# Fitting a nanobody to a MIZU-KUSSEI 1-like protein

The target is a MIZU-KUSSEI 1-like protein from rosid plants, possibly just one domain of it. The site is an exposed strand and its neighbouring loops, and the binder is a 125-residue nanobody. All structures and binding effects here are predictions and may be mistaken.

Target sequence: MLRIALECEKRSSNKMKLLDEPLWTMYCNGKKTGYGVKREATAEDLQVMELLKPVSMGAGVLPGNAETEGVEGELAYMRAFFERVVGSKDSETFYMLSPEGNNGPELTIFFVRV

Starting nanobody: QVQLVESGGGLVQAGGSLRLSCAASGRTSIISVMGWFRQAPGKEREFVAAILRDGGNTYYADSVKGRFTISRDNAKNTVYLQMNSLKPEDTAVYYCAALSNGFFVPTDVSSWNYWGQGTQVTVSS

Predicted complex (target, then binder):
Amino acid sequence: MLRIALECEKRSSNKMKLLDEPLWTMYCNGKKTGYGVKREATAEDLQVMELLKPVSMGAGVLPGNAETEGVEGELAYMRAFFERVVGSKDSETFYMLSPEGNNGPELTIFFVRV
Amino acid sequence: QVQLVESGGGLVQAGGSLRLSCAASGRTSIISVMGWFRQAPGKEREFVAAILRDGGNTYYADSVKGRFTISRDNAKNTVYLQMNSLKPEDTAVYYCAALSNGFFVPTDVSSWNYWGQGTQVTVSS
């Protein structure tokens, strides 16, 4: 089981949607591993999403930029179904759905204000 | 394809200040994050600070918050680390690092694509 927690700060006036928060600290299985980067989708991001549209679940790589030498420009992906569970205005959890029956989710992603 | 060159290291007394620079060259358009790591003698390389190319958001290790400020000049493809209130514990080789096509700012060394050669910072007591 892999648990990813994204934590952001709780503010006294909290009108912003949870997933619109700009600043996130990332934990993997309880250990701080980095920071979440909120960015807008680029034209390249949207083209990748269009290319992956027929892939409902799976993992693979997409070809890199032709100007990038070797395999450095390759884009690895994983696409899966998730169940989104809203706990409160300050907490949402995404559970990856497993096709392997009742073994439980392989990946859980928590978004939480602390 | 991307080269990073640090400068500005040196010897400074405790309580002093120092500014590091890191100039990026080559295919800099693929860089999404630039940052600094450091490695003290006998210790593992550790995350210090990072700045996004777009938006300018900054991230700091807890040990340097309030004392260090990362900034950048996109026209020069250069990032800076302003180090104030230096302590002997800040003595380390400081490495510039860059990340391409990233969606987060990892603190793990192995997740970063490009590295400079390092610049020595020594803080005397």
């Amino acid at each position: 089981m892999l648990r990813i927690a994204l934590e952001c700060e709780k503010r006294s006036s909290n009108k912003m949607k949870l997933l619109d928060e700009p600043l996130w600290t990332m934990y993997c299985n309880g250990k701080k591993t980095g920071y979440g980067v909120k960015r807008e989708a680029t034209a390249e991001d949207l083209q990748v999403m269009e290319l992956l549209k027929p892939v409902s679940m799976g993992a693979g790589v997409l070809p890199g930029n032709a100007e990038t030498e070797g395999v450095e420009g390759e884009l690895a992906y994983m696409r899966a179904f998730f169940e989104r569970v809203v706990g409160s205005k300050d907490s949402e959890t995404f559970y990856m759905l497993s096709p392997e029956g009742n073994n439980g989710p392989e990946l859980t992603i928590f978004f939480v204000r602390v | 394809q991307v080269q990073l060159v640090e400068s500005g290291g040196g010897l400074v007394q405790a309580g002093g200040s120092l500014r590091l620079s890191c100039a990026a060259s080559g295919r800099t358009s693929i860089i999404s994050v630039m940052g600094w790591f450091r490695q003290a003698p006998g210790k593992e390389r550790e995350f210090v600070a990072a700045i996004l190319r777009d938006g300018g958001n900054t991230y700091y290790a807890d040990s340097v918050k309030g004392r260090f400020t990362i900034s950048r000049d996109n026209a020069k493809n250069t990032v800076y680390l302003q180090m104030n209130s230096l302590k002997p514990e800040d003595t380390a080789v400081y490495y510039c690092a860059a990340l391409s096509n990233g969606f987060f700012v990892p603190t793990d060394v192995s997740s970063w694509n490009y590295w400079g050669q390092g610049t020595q910072v020594t803080v005397s007591s």

Numbering runs sequentially along each chain, without an antibody scheme. The nanobody's CDR3 starts out lying along target residues T33 to V37, held by backbone hydrogen bonds, while CDR2 and the framework meet target Y35 and V37. Mutations are always in the nanobody, and each variant is compared with the parent, the leading design at that point.

## CDR3 and the target strand

Q: F103 pairs its backbone with target V37 and leans on R39, while R27 grazes target T68 and P106 grazes T33 and G34. What do R27H, F103Y and P106N do together?

A: The variant underperforms in silico. No reliable binding arrangement emerges, so the contacts cannot explain the loss.

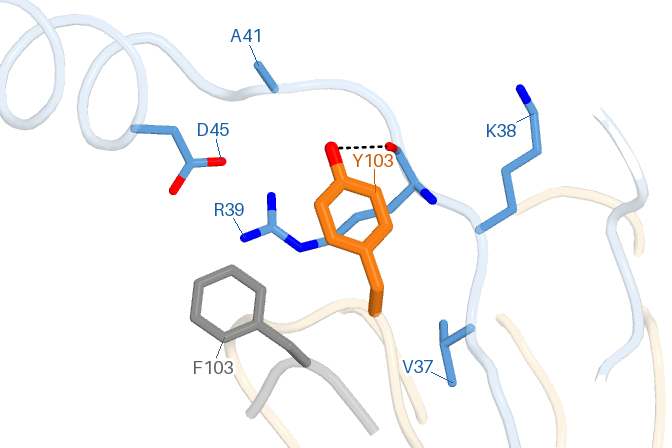
F103Y near target V37, K38 and R39, with the old side chain gray, the new one orange and target residues blue. Each close-up shows one of several predicted models, with close polar atoms joined by dashes; the discussion ignores those that don't recur across predictions.

Q: Y114 in CDR3 hydrogen-bonds to target E72. How does Y114H fare?

A: It ties with the parent in silico. Histidine keeps no lasting contact, suggesting that this bond contributes little.

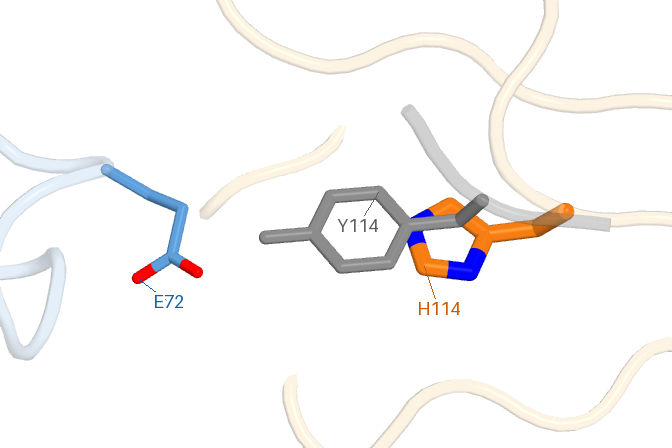
Y114H beside target E72.

Q: T107 hydrogen-bonds to the backbone of target T33. What happens with T107L?

A: It outperforms in silico and becomes the parent. Leucine keeps the backbone pairing and rests against target K32, T33 and G34. Covering this stretch with a nonpolar side chain appears to be worth more than threonine's extra hydrogen bond.

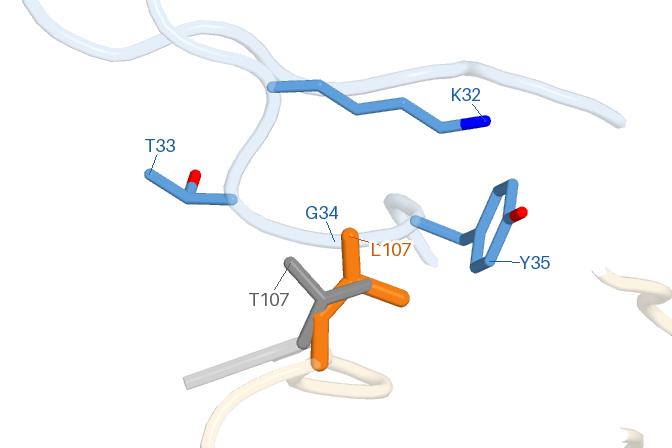
T107L along target K32 to Y35.

Q: L52 in CDR2 touches target V37, and L107 covers K32 to G34. What about L52I with L107T?

A: This pair underperforms by a wide margin in silico, and the nanobody has no dependable placement. Giving up leucine's coverage at 107 probably contributes, though L52I may share the blame.

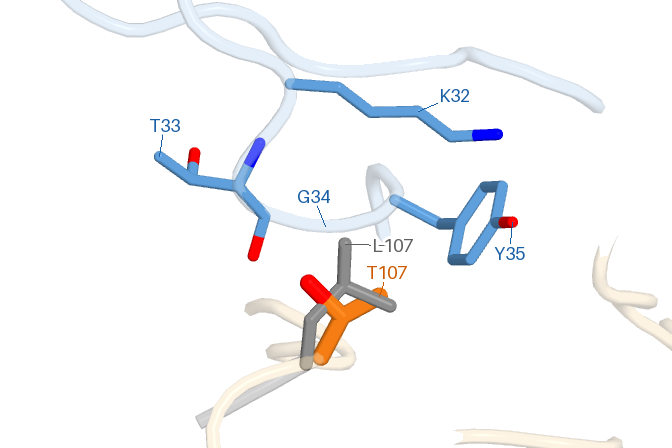
L107T along target K32 to Y35.

Q: F103 meets target V37 and R39, F104 sits on M26, T33 and G34, and L107 on K32 to G34. What comes of F103E, F104Y and L107I?

A: In silico, the variant underperforms. E103 forms a salt bridge with target R39, Y104 adds hydrogen bonds to T33 and G34, and I107 trades G34 for Y35. However, 103 loses its backbone pairing, and nanobody R27 loses a salt bridge to target E67. The new polar contacts may not repay those losses and the cost of shedding water.

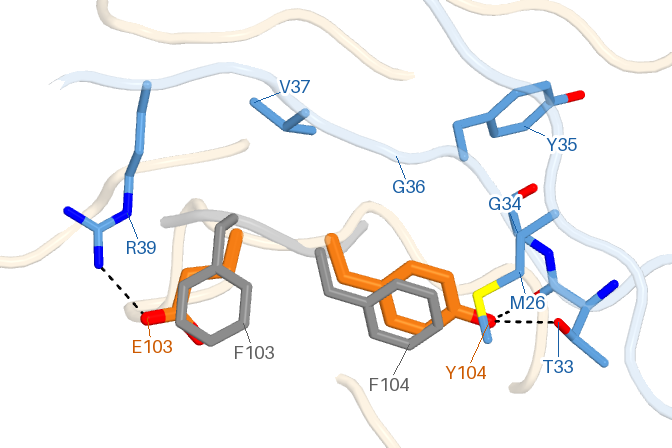
F104Y and F103E near target M26, T33 to V37, and R39.

## CDR2 and the flanking loops

Q: Y59 lies against target L23 and Y35, S100 has no persistent partner, and G102 brushes V37 and R39. How do Y59V, S100R and G102N change things?

A: They outperform in silico, and all three carry forward. V59 keeps the same partners, R100 reaches target E72, N102 settles against R39, and nanobody N57 gains V37 and K38. Wider coverage may outweigh the lost bonds from nanobody R27, Y60 and F103, but no single mutation can be credited.

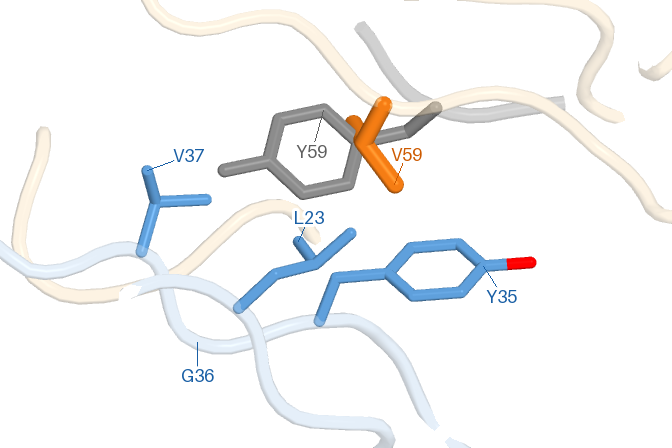
Y59V beside target L23 and Y35.

Q: R27 in CDR1 touches target E67 and bonds to its backbone, while R100 touches E72. What is the effect of R27K and R100T?

A: Performance in silico is level, so the parent stays. K27 preserves the hydrogen bond and T100 only skims target E72. Neither arginine seems essential.

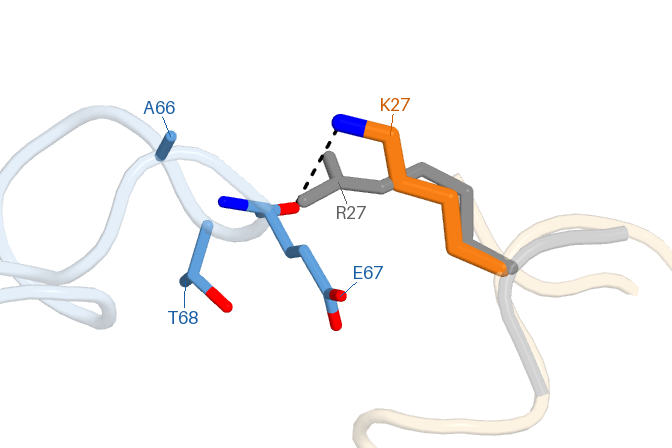
R27K near target A66, E67 and T68.

Q: L52 still contacts target V37. What does L52I do alone?

A: It matches the parent in silico. Isoleucine offers target V37 a similar nonpolar surface, which probably explains the tolerance. Nanobody R100 slips off target E72 at no apparent cost.

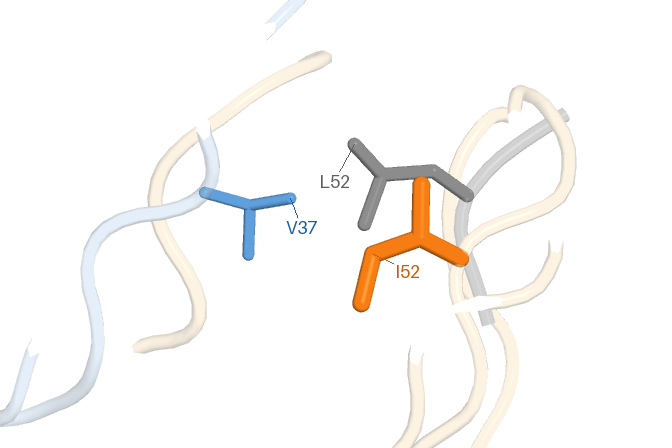
L52I beside target V37.

Q: R27 bonds to target E67, D54 brushes T42, and L107 spans K32 to Y35. Where do R27K, D54S and L107I lead?

A: The result in silico is essentially unchanged. K27 hardly reaches target E67 and S54 has no regular partner, so both positions look peripheral. I107 retains the T33 backbone pairing and most of leucine's contacts.

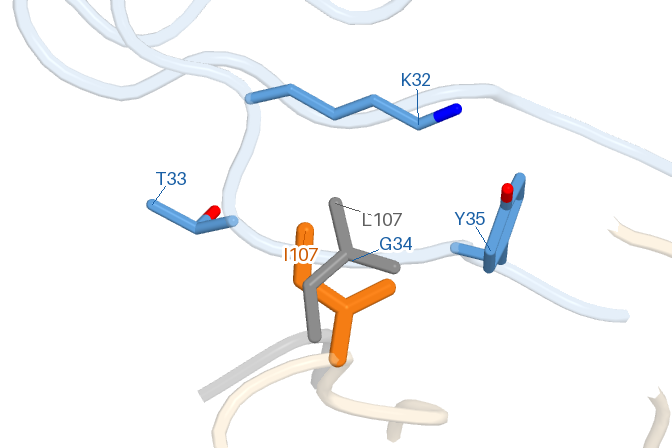
L107I along target K32 to Y35.

Q: L52 touches target V37, R100 touches E72, and V105 pairs its backbone with Y35. How do L52V, R100Y and V105Y perform?

A: They underperform in silico, with the nanobody docked differently. V52 adds target L23, Y100 bonds to R39, and Y105 moves to M26, T33 and G34, abandoning the Y35 pairing. A ring at 105 may be too bulky, although the other mutations could also drive the move.

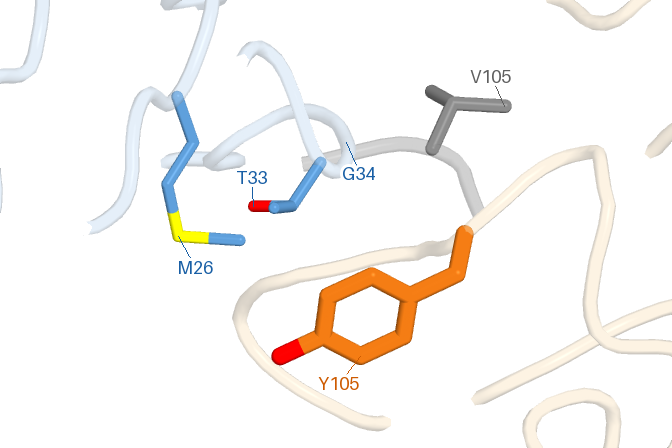
V105Y near target M26, T33 and G34, with the old binder overlaid on the new pose.

Q: R100 rests against target E72. What does R100H bring?

A: It draws level in silico and is not kept. Histidine touches target T68 instead, and nanobody F103 regains its V37 pairing. A full positive charge at 100 seems unnecessary.

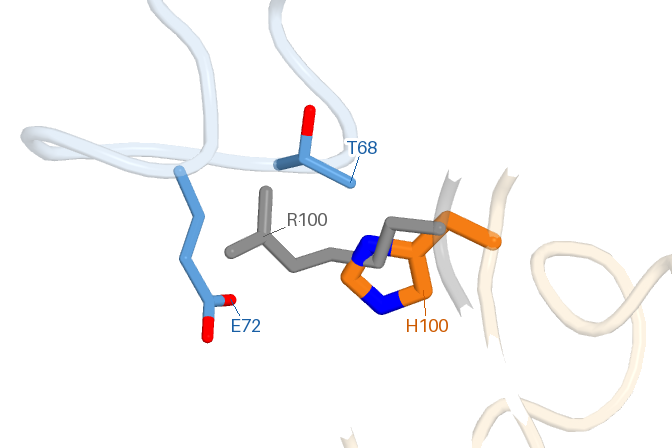
R100H near target T68 and E72.

## Side chains along the strand

Q: V59 contacts target L23 and Y35, N102 contacts R39, and L107 lines K32 to Y35. What follows from V59W, N102Q and L107W?

A: The trio underperforms in silico and binds in another orientation. W59 keeps its partners and Q102 pairs with target V37, but W107 retains only Y35. The added bulk plausibly disrupts the pairing at target T33.

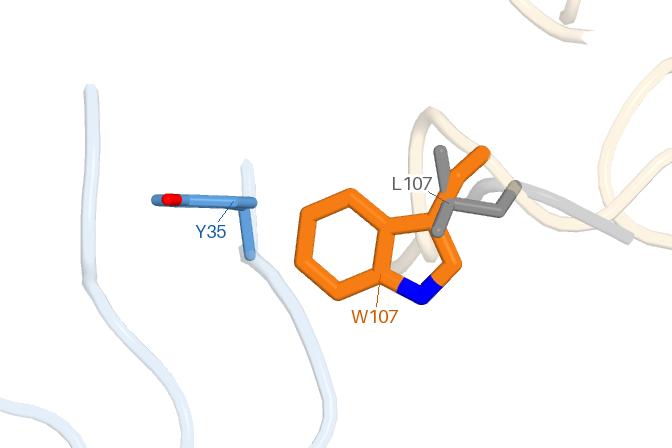
L107W beside target Y35, with the old binder overlaid on the new pose.

Q: F103 now only grazes target R39, and V105 pairs with the Y35 backbone. What do F103W and V105I do?

A: Together they outperform in silico, giving a new parent. W103 pairs with target V37 and lies against R39, while I105 keeps its backbone bond and touches both Y35 and V37. Tryptophan's broad face suits arginine, and isoleucine adds nonpolar surface. Either or both may offset the contacts lost by nanobody N57 and R100.

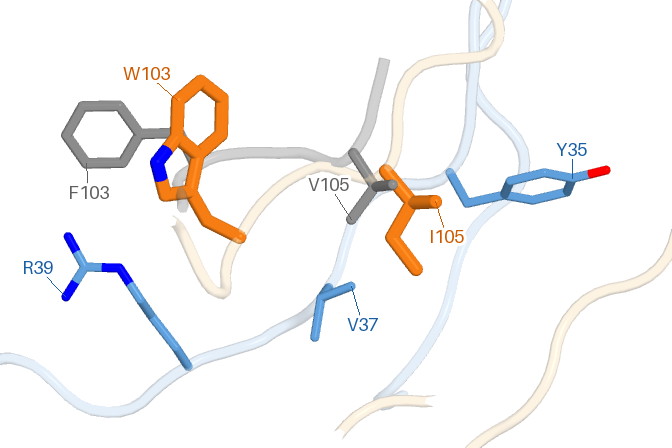
V105I and F103W against target Y35, V37 and R39.

Q: R100 skims target T68 and E69, and W103 holds V37 and R39. How does R100A with W103Y compare?

A: It underperforms in silico, and the nanobody shifts. A100 has no stable contact. Y103 still meets target R39, but both it and I105 lose V37, despite gains at nanobody N57 and L107. Since 100 tolerated earlier substitutions, W103Y is the likelier cause.

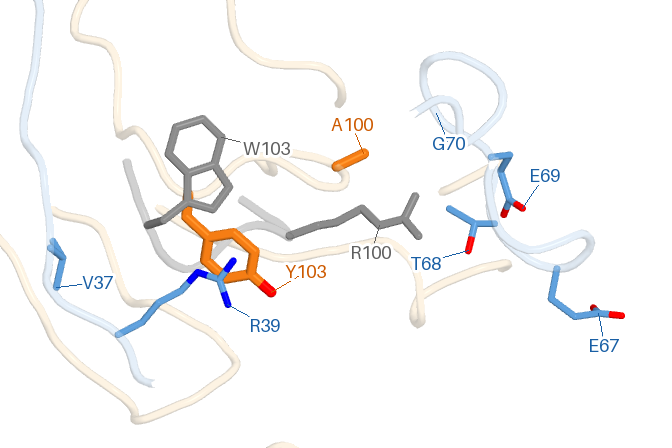
W103Y and R100A near target V37, R39 and E67 to G70.

Q: N57 brushes target P22 and L23, F104 covers M26, G34 and Y35, and I105 meets Y35 and V37. What about N57W, F104Y and I105W?

A: In silico, this combination underperforms. W57 rests on target P22 and Y104 hydrogen-bonds to T33, while W105 keeps its backbone bond but no longer nestles against Y35. A poorer fit at 105 or a partly buried hydroxyl at 104 could be responsible.

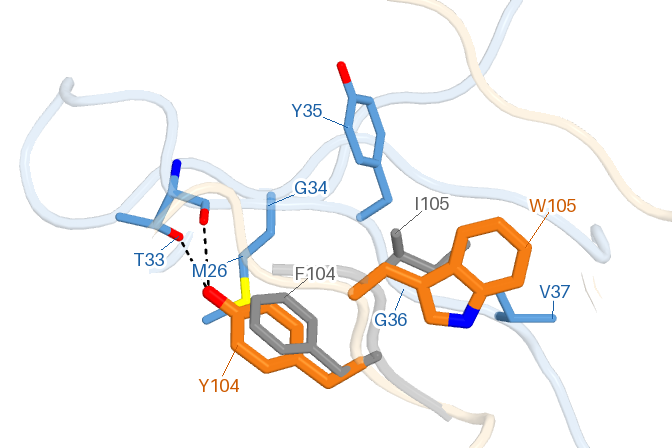
F104Y and I105W near target M26 and T33 to V37.

Q: V59 touches target L23 and Y35, W103 engages V37 and R39, and P106 grazes T33 and G34. What results from V59Y, W103L and P106S?

A: The variant underperforms in silico. All three positions keep their partners, and nanobody N102 even gains a bond to target R39, so the contacts leave this unexplained. Losing tryptophan's area or proline's rigidity might matter.

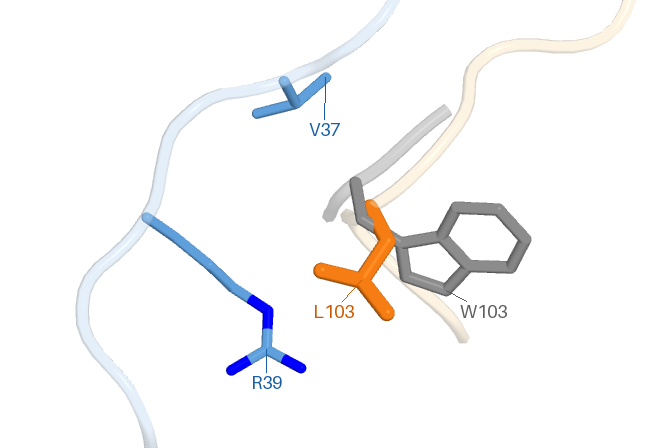
W103L beside target V37 and R39.

Q: R53 has no consistent target partner, and N102 lightly touches target V37 and R39. How do R53W and N102G fare?

A: They underperform in silico. W53 finds no partner either, and G102 just skims target R39. The contacts say little, though glycine may loosen CDR3.

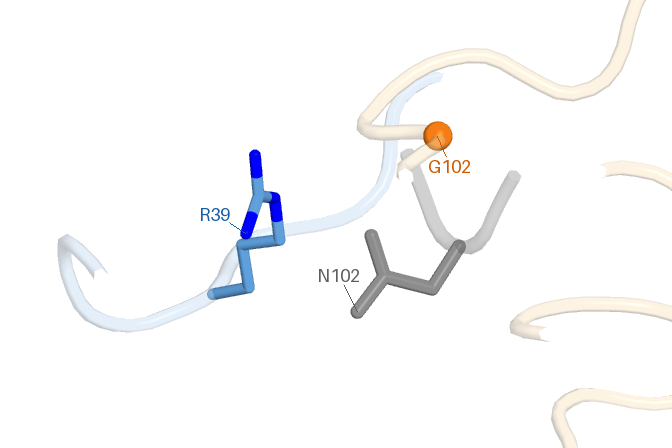
N102G beside target R39.

## What this target wants

The best design overall carries Y59V, S100R, G102N, F103W, V105I and T107L. It far outperforms the start in silico, with moderate confidence in its predicted interface.

Final nanobody: QVQLVESGGGLVQAGGSLRLSCAASGRTSIISVMGWFRQAPGKEREFVAAILRDGGNTVYADSVKGRFTISRDNAKNTVYLQMNSLKPEDTAVYYCAALRNNWFIPLDVSSWNYWGQGTQVTVSS

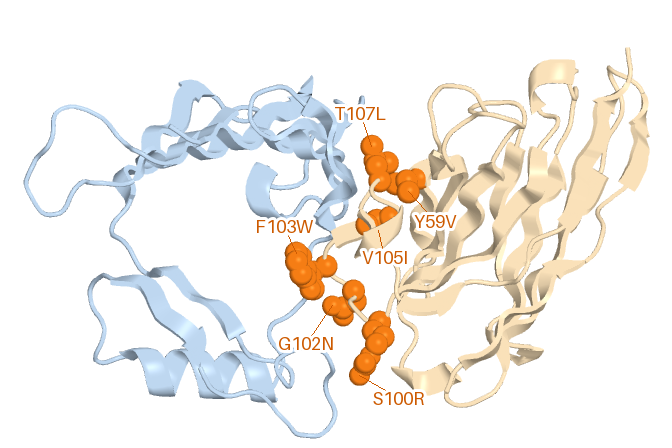
The final complex, with the target pale blue, the binder pale orange and side chains that differ from the start as orange spheres.

The predictions favor a CDR3 that pairs its backbone with the target strand: nanobody 103 with target V37, 105 with Y35, and 107 with T33. They favor tryptophan at 103 against target R39, phenylalanine at 104 over M26 and G34, and medium-sized aliphatic residues at 105 and 107. Leucine at 107 is the only gain traced to a single mutation.

Around that core, nonpolar residues at nanobody 47, 52 and 59 cover target Y35, V37 and L23. Positions 27, 54, 100 and 114 appear more forgiving.

The predictions disfavor threonine at 107 and, on evidence from combined mutations only, aromatic rings at 105 or 107, tyrosine at 104, and replacing W103 with a smaller residue. Extra hydrogen bonds or salt bridges seem a poor trade for close nonpolar contact along the strand.